Interviewer: The target is Polymerase beta nucleotidyltransferase domain-containing protein.

Target sequence: MLKGKSKIEEKITIATDYLKSLGCKEIILFGSLAIGDADEFSDIDLAVSGISPRTYFKTVTEISSKVGCKVDLITMDYISENFREKIRKEGRTLYAK

Starting nanobody, numbered sequentially: QVQLQESGGGLVQAGGSLRLSCAASGNIFSPNSMGWYRQAPGKEREFVAGIFGSEITYADSVKGRFTISRDNAKNTVYLQMNSLKPEDTAVYYCAAFNGQEQFSYWGQGTQVTVSS

Structure prediction before any mutation:
Amino acid sequence: MLKGKSKIEEKITIATDYLKSLGCKEIILFGSLAIGDADEFSDIDLAVSGISPRTYFKTVTEISSKVGCKVDLITMDYISENFREKIRKEGRTLYAK
Amino acid sequence: QVQLQESGGGLVQAGGSLRLSCAASGNIFSPNSMGWYRQAPGKEREFVAGIFGSEITYADSVKGRFTISRDNAKNTVYLQMNSLKPEDTAVYYCAAFNGQEQFSYWGQGTQVTVSS
Repeated sequence: MLKGKSKIEEKITIATDYLKSLGCKEIILFGSLAIGDADEFSDIDLAVSGISPRTYFKTVTEISSKVGCKVDLITMDYISENFREKIRKEGRTLYAK
Repeated sequence: QVQLQESGGGLVQAGGSLRLSCAASGNIFSPNSMGWYRQAPGKEREFVAGIFGSEITYADSVKGRFTISRDNAKNTVYLQMNSLKPEDTAVYYCAAFNGQEQFSYWGQGTQVTVSS
């Protein structure tokens, strides 16, 4: 059992709430945290839809400070179809309207 | 393996112009978005201008004065800065955000100093 797992889940909640406040339509956790290979030092990888380009550019550099750890934020609109399918297959949906 | 290198910074008088370049090198490089950020001493890094797919967006403080553009053949993004003001003084960073193996790439920055 990873000691930092509850801390990571708290940070995922902070990130999700922040992104919801920006009007996101969908938030998906992917990467090592989504497949269960995470520890307390793992980055949080998130994919979102439904935010404007301007909001994305501001948010992508601010979100890690808001959450208190490194967050990699991508948008579903501009990734390859193959990568989008991988995120949907391996990811965990955290929020969807 | 991908690297971003900024150039074109320098000292310029208020009202002047500078053109920054950001050249990308490495293997296949096709980022979801590219943009410019800046950081003045003692301040947080702030967004300046970006290309997101086919859409271009600017921070309000630079609209009408700065123009971002891209030369796909050279894998280079430019920032044309006109009507420069002392508050534009900062280190300017080029960034690219990719939804694949490595999420973000940042250059080392280029200094822009606008004297009054």

Designer: All structures and outcomes here come from predictions, not from measurements of binding.

Interviewer: What does F103S do in the binder's CDR3?

Designer: It is predicted to be harmful. Phe103 lies against the target's Val60, Asp72, Leu73 and Ile74, while serine holds no steady contact. A small polar side chain probably cannot cover this mostly hydrophobic patch. The starting design remains the baseline.

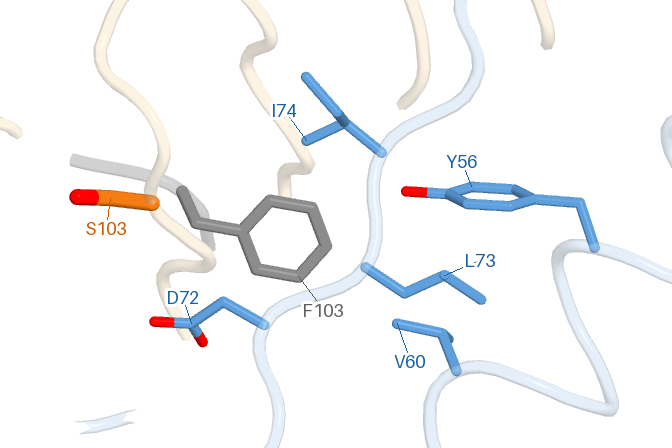
F103S near the target's Tyr56, Val60, Asp72, Leu73 and Ile74, with the old side chain gray, the new one orange and target residues blue. Dashes in these pictures mark polar contacts in a single prediction; only those that persist from model to model count as bonds in the text.

Interviewer: How about E55Y in CDR2 with G99T in CDR3?

Designer: The pair is predicted to be very harmful. Glu55 rests on the target's Pro53, and Gly99 grazes its Ile74, Ile79 and Phe83. Both substitutions add bulk, but the variant has no reliable docked structure to show which matters.

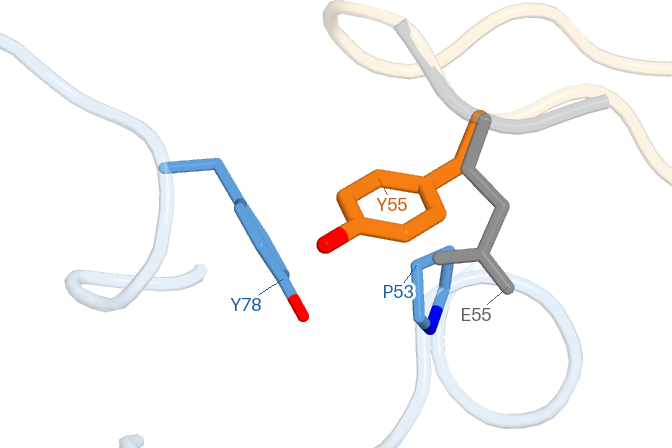
E55Y beside the target's Pro53 and Tyr78.

Interviewer: And G99M with Q100F, both in CDR3?

Designer: These are predicted to be harmful. Where the old residues only brushed the target, Met99 meets its Ile79, and Phe100 its Ile79 and Phe83. However, the binder's Asn32 loses its packing and backbone hydrogen bond with target Tyr78, and Phe103 leaves target Val60. The added hydrophobic contact may not repay those losses.

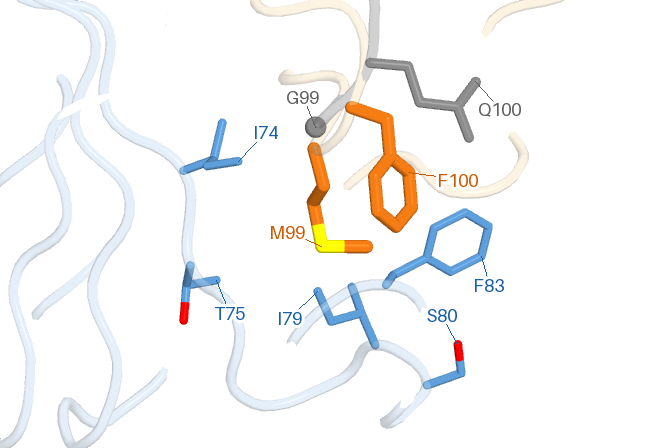
G99M and Q100F with the target's Ile74, Thr75, Ile79, Ser80 and Phe83.

Interviewer: What happens with F97V and Q100P in the same loop?

Designer: This variant is predicted to be helpful and becomes the baseline. Val97 keeps the contact with target Phe57 and exchanges Val60 for Tyr56. Pro100 settles against target Phe83, which glutamine only skimmed. The binder's Asn98 gains packing and a backbone hydrogen bond with target Tyr56, and framework Phe47 reaches target Lys58, though Phe103 and Asn32 shed some packing. A smaller residue and a stiffer loop may seat CDR3 better, but neither substitution can be credited alone.

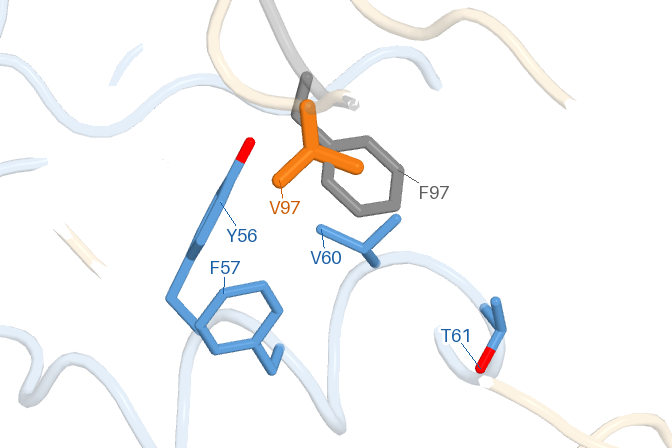
F97V among the target's Tyr56, Phe57, Val60 and Thr61.

Interviewer: What about T57E in CDR2 with P100N?

Designer: Together they are predicted to be strongly harmful. The binder's Thr57 sits against target Arg54 and Phe57, and Pro100 against target Phe83. Glutamate might seem a good partner for arginine, yet no dependable complex emerges. Lost packing at either site could be responsible.

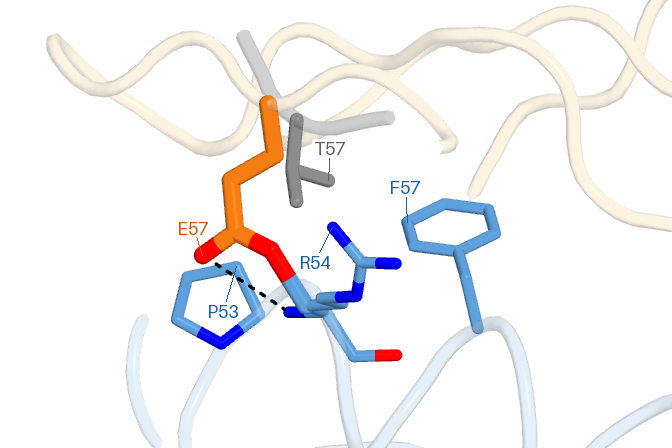
T57E near the target's Pro53, Arg54 and Phe57.

Interviewer: How do S33G in CDR1 and Y58G in CDR2 fare?

Designer: They are predicted to be helpful, and both join the baseline. Before and after, binder position 33 only brushes target Phe57, and position 58 only brushes target Arg54. The contacts do not explain the gain.

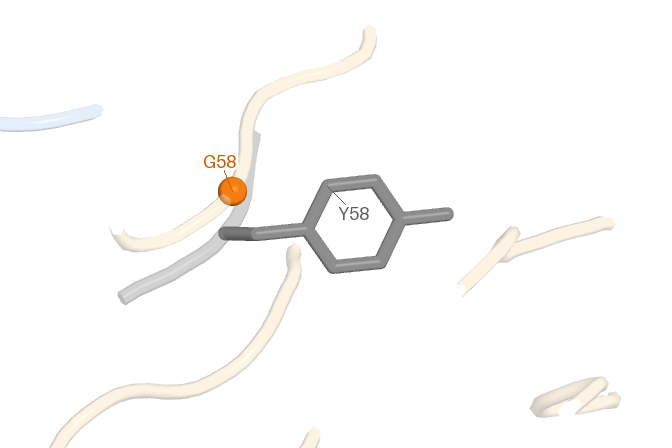
Y58G, with no target residue close enough to be drawn.

Interviewer: And G35D in CDR1?

Designer: That is predicted to be severely harmful, leaving no credible binding arrangement. Gly35 lies at the edge of target Phe57. Aspartate would put bulk and charge beside that hydrophobic ring, where it probably cannot stay hydrated.

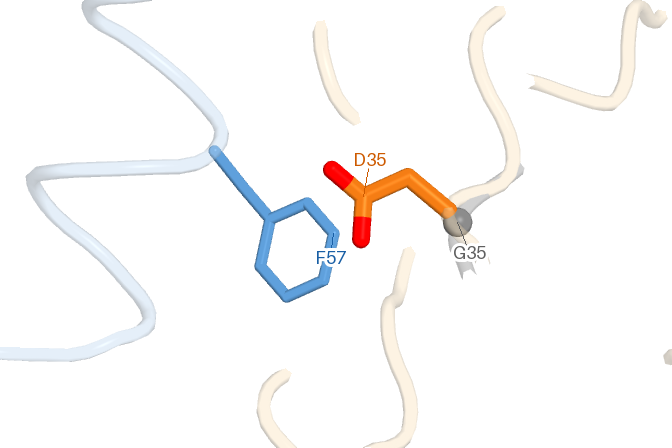
G35D laid onto the earlier design's pose, beside target Phe57.

Interviewer: What comes of G33P with N98D?

Designer: The combination is predicted to be very harmful. Gly33 just reaches target Phe57. Asn98 now hydrogen-bonds to target Tyr56 and the Thr75 backbone, and lies against Tyr56 and Ile74. Aspartate lacks asparagine's side-chain hydrogen-bond donor, and proline restricts the backbone. Either might explain why the variant cannot be placed reliably.

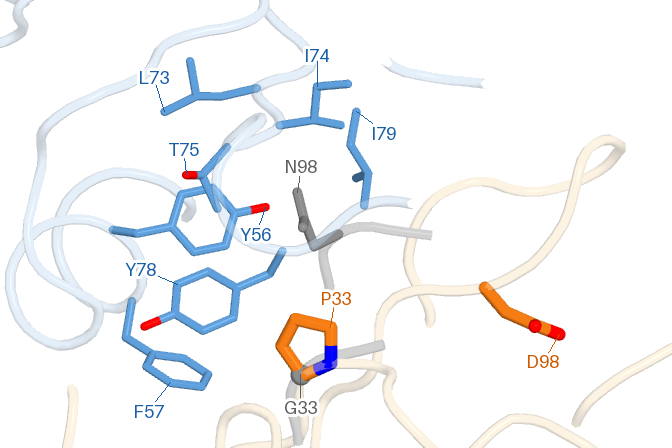
N98D and G33P laid onto the earlier pose, with target residues including Tyr56, Phe57, Ile74 and Thr75.

Interviewer: What does G50P do in CDR2?

Designer: It too is predicted to be highly harmful, with no trustworthy complex. Gly50 makes only glancing contact with target Phe57. Proline could crowd that ring or distort the binder's backbone.

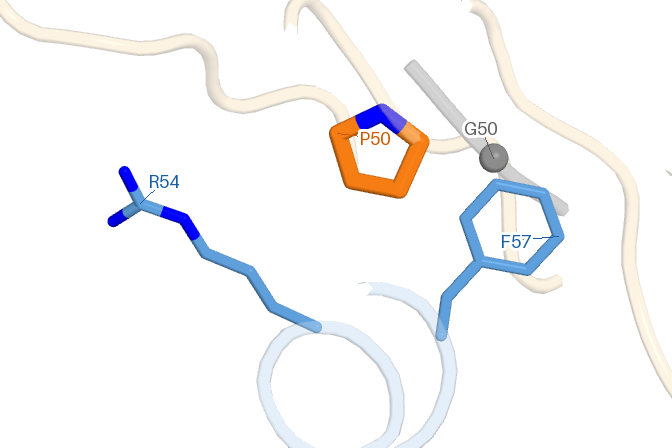
G50P near the target's Arg54 and Phe57.

Interviewer: How about F52Q in CDR2 with V97A?

Designer: This variant is predicted to be very harmful. Phe52 spans the target's Pro53, Tyr56, Phe57, Thr75 and Tyr78, while Val97 also touches Tyr56 and Phe57. No convincing pose remains, plausibly because both substitutions remove hydrophobic surface from the same two rings.

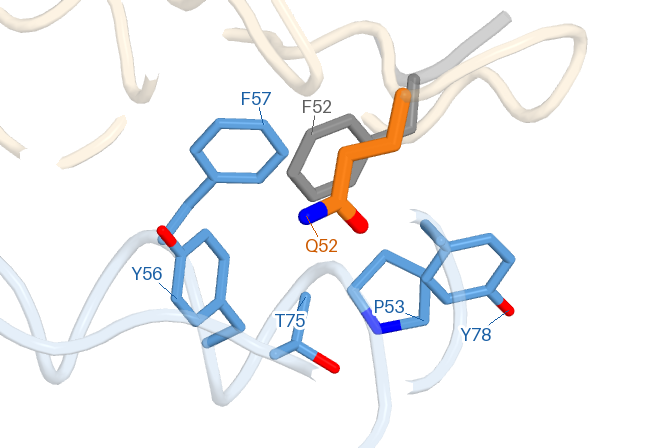
F52Q with the target's Pro53, Tyr56, Phe57, Thr75 and Tyr78.

Interviewer: And G50S?

Designer: Serine is predicted to be strongly harmful. It presses on target Phe57, which glycine only grazed, and the binder shifts. Framework Tyr37 gains hydrogen bonds to target Thr61 and Glu62 but loses its packing and backbone hydrogen bond with Phe57. The binder's Phe52 also leaves that ring. Even a small side chain seems to take space that Phe57 needs.

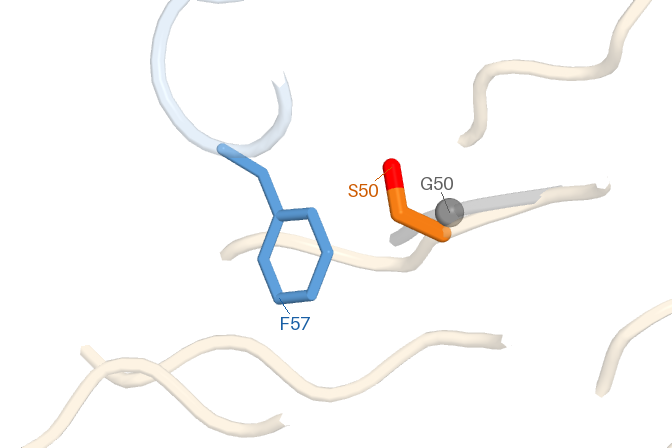
G50S beside target Phe57, with the old binder laid onto the new pose.

Interviewer: What about G50R with F52D?

Designer: These are predicted to be severely harmful, and the docking becomes unreliable. Arginine would crowd the spot where Gly50 borders target Phe57, while aspartate replaces Phe52's broad nonpolar contact with a charge. Either could be enough.

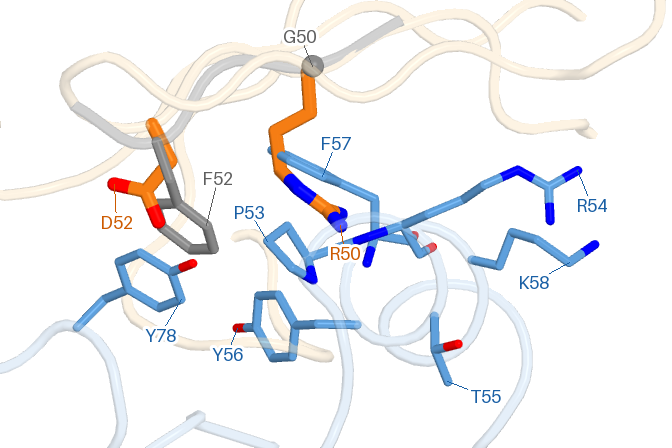
F52D and G50R laid onto the earlier pose, with target residues including Pro53, Arg54, Tyr56, Phe57 and Tyr78.

Interviewer: How do F52H and V97I compare with the baseline?

Designer: They are predicted to be very harmful. His52 retains target Phe57 and Tyr78 but gives up Pro53, Tyr56 and Thr75. Ile97 touches target Tyr56 and Phe57 as valine does. The binder's Thr57 also leaves Phe57, and Asn98 loses its backbone hydrogen bond to Tyr56. Histidine's polarity or isoleucine's extra bulk may unsettle the fit.

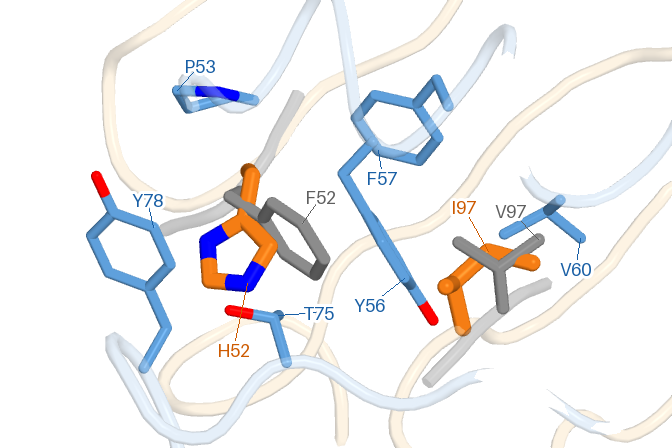
F52H and V97I with the target's Pro53, Tyr56, Phe57, Val60, Thr75 and Tyr78.

Interviewer: And T57S with P100Y?

Designer: That pairing is predicted to be harmful. The binder's Ser57 keeps target Arg54 but loses Phe57, perhaps for lack of threonine's methyl group. Tyr100, despite its size, hardly reaches target Phe83, where proline sat closely. The binder's Phe103 also loses contact with target Phe30.

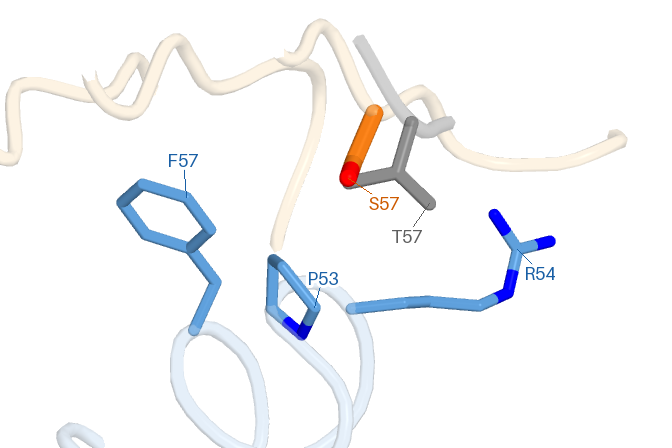
T57S near the target's Pro53, Arg54 and Phe57.

Interviewer: What happens with T57A and N98D?

Designer: This variant is predicted to be highly harmful and yields no dependable structure. Alanine shortens the side chain facing target Arg54 and Phe57, while aspartate may disrupt Asn98's hydrogen bonds with target Tyr56 and Thr75. Both variants carrying N98D fare badly, which casts suspicion on it without isolating it.

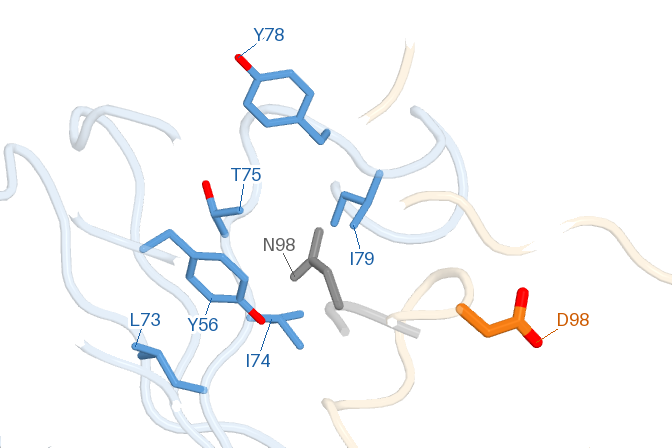
N98D laid onto the earlier pose, with the target's Tyr56, Leu73, Ile74, Thr75, Tyr78 and Ile79.

Interviewer: How about G50V with G58E?

Designer: Again, the pair is predicted to be very harmful. The two glycines lightly touch target Phe57 and Arg54, respectively, and the variant has no credible pose. Crowding by valine would fit the serine result, so this says little about glutamate near Arg54.

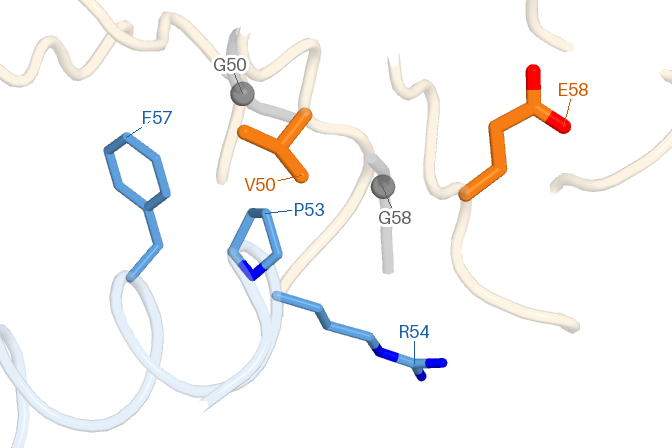
G50V and G58E with the target's Pro53, Arg54 and Phe57.

Interviewer: What do N98F and F103N do?

Designer: The swap is predicted to be strongly harmful. Phe98 loses asparagine's hydrogen bonds and packing around target Tyr56, Ile74 and Thr75, and merely skims Phe83. Asn103 only brushes target Asp72, whereas phenylalanine covered Phe30, Asp72 and Ile74. The polar and aromatic roles do not appear interchangeable.

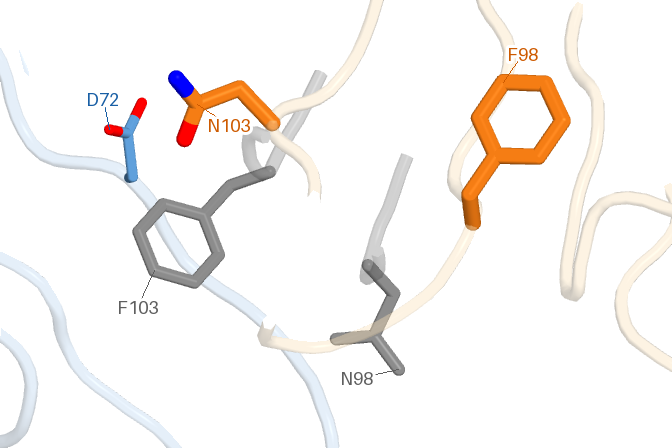
N98F and F103N with target Asp72, the old binder laid onto the new pose.

Interviewer: And F52I?

Designer: Isoleucine is predicted to be helpful and enters the baseline. It keeps the target's Pro53, Tyr56, Phe57 and Tyr78, giving up only Thr75, while the binder's Glu55 gains contact with Tyr78. This suggests the site needs hydrophobic bulk but not an aromatic ring.

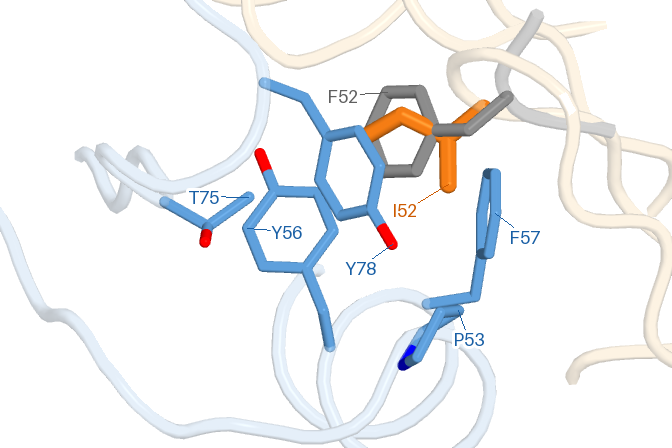
F52I with the target's Pro53, Tyr56, Phe57, Thr75 and Tyr78.

Interviewer: What about G50L with E55R?

Designer: They are predicted to be severely harmful, with no reliable complex. Leucine probably crowds target Phe57, which Gly50 only borders. Arginine reverses the charge where Glu55 meets target Pro53 and Tyr78, but its own effect cannot be separated.

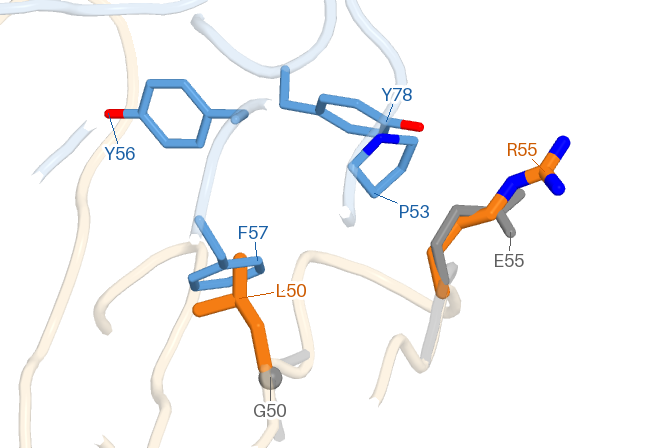
E55R and G50L laid onto the earlier pose, with the target's Pro53, Tyr56, Phe57 and Tyr78.

Interviewer: Which design comes out best overall?

Designer: The one carrying S33G, F52I, Y58G, F97V and Q100P. It is predicted to be far better than the start, with a confidently modelled interface.

Final sequence: QVQLQESGGGLVQAGGSLRLSCAASGNIFSPNGMGWYRQAPGKEREFVAGIIGSEITGADSVKGRFTISRDNAKNTVYLQMNSLKPEDTAVYYCAAVNGPEQFSYWGQGTQVTVSS

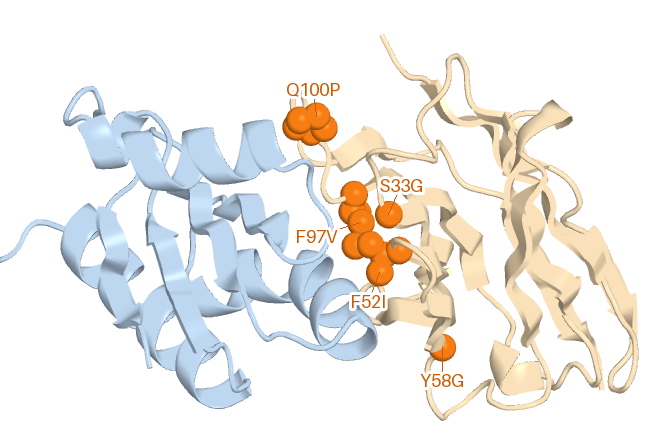
The whole final complex, with the target pale blue, the binder pale orange and side chains that differ from the start as orange spheres.

Interviewer: What does this target want from a binder?

Designer: The predictions favor a close hydrophobic fit around the target helix bearing Tyr56 and Phe57. The binder's Ile52 and Val97 touch both rings, while Tyr37, Phe47 and Thr57 help surround Phe57. Pro100 meets target Phe83, framework Trp106 meets target Thr61, and Phe103 supplies a large ring against the target's Phe30, Asp45, Asp72 and Ile74.

Polar groups are favored where they have partners. The binder's Asn98 hydrogen-bonds to target Tyr56 and the Thr75 backbone, and Tyr37 to the Phe57 backbone. Target Arg54 forms hydrogen bonds with the binder's Thr57 and Gly58 backbone, and a salt bridge with framework Asp60.

The predictions argue against replacing Gly50, putting aspartate at binder position 35, or using a small polar residue at 103. They also disfavor polar residues at 52 and replacements for Thr57 or Asn98, though that evidence comes only from paired substitutions. Above all, they favor leaving room for target Phe57 and enclosing it with nonpolar side chains.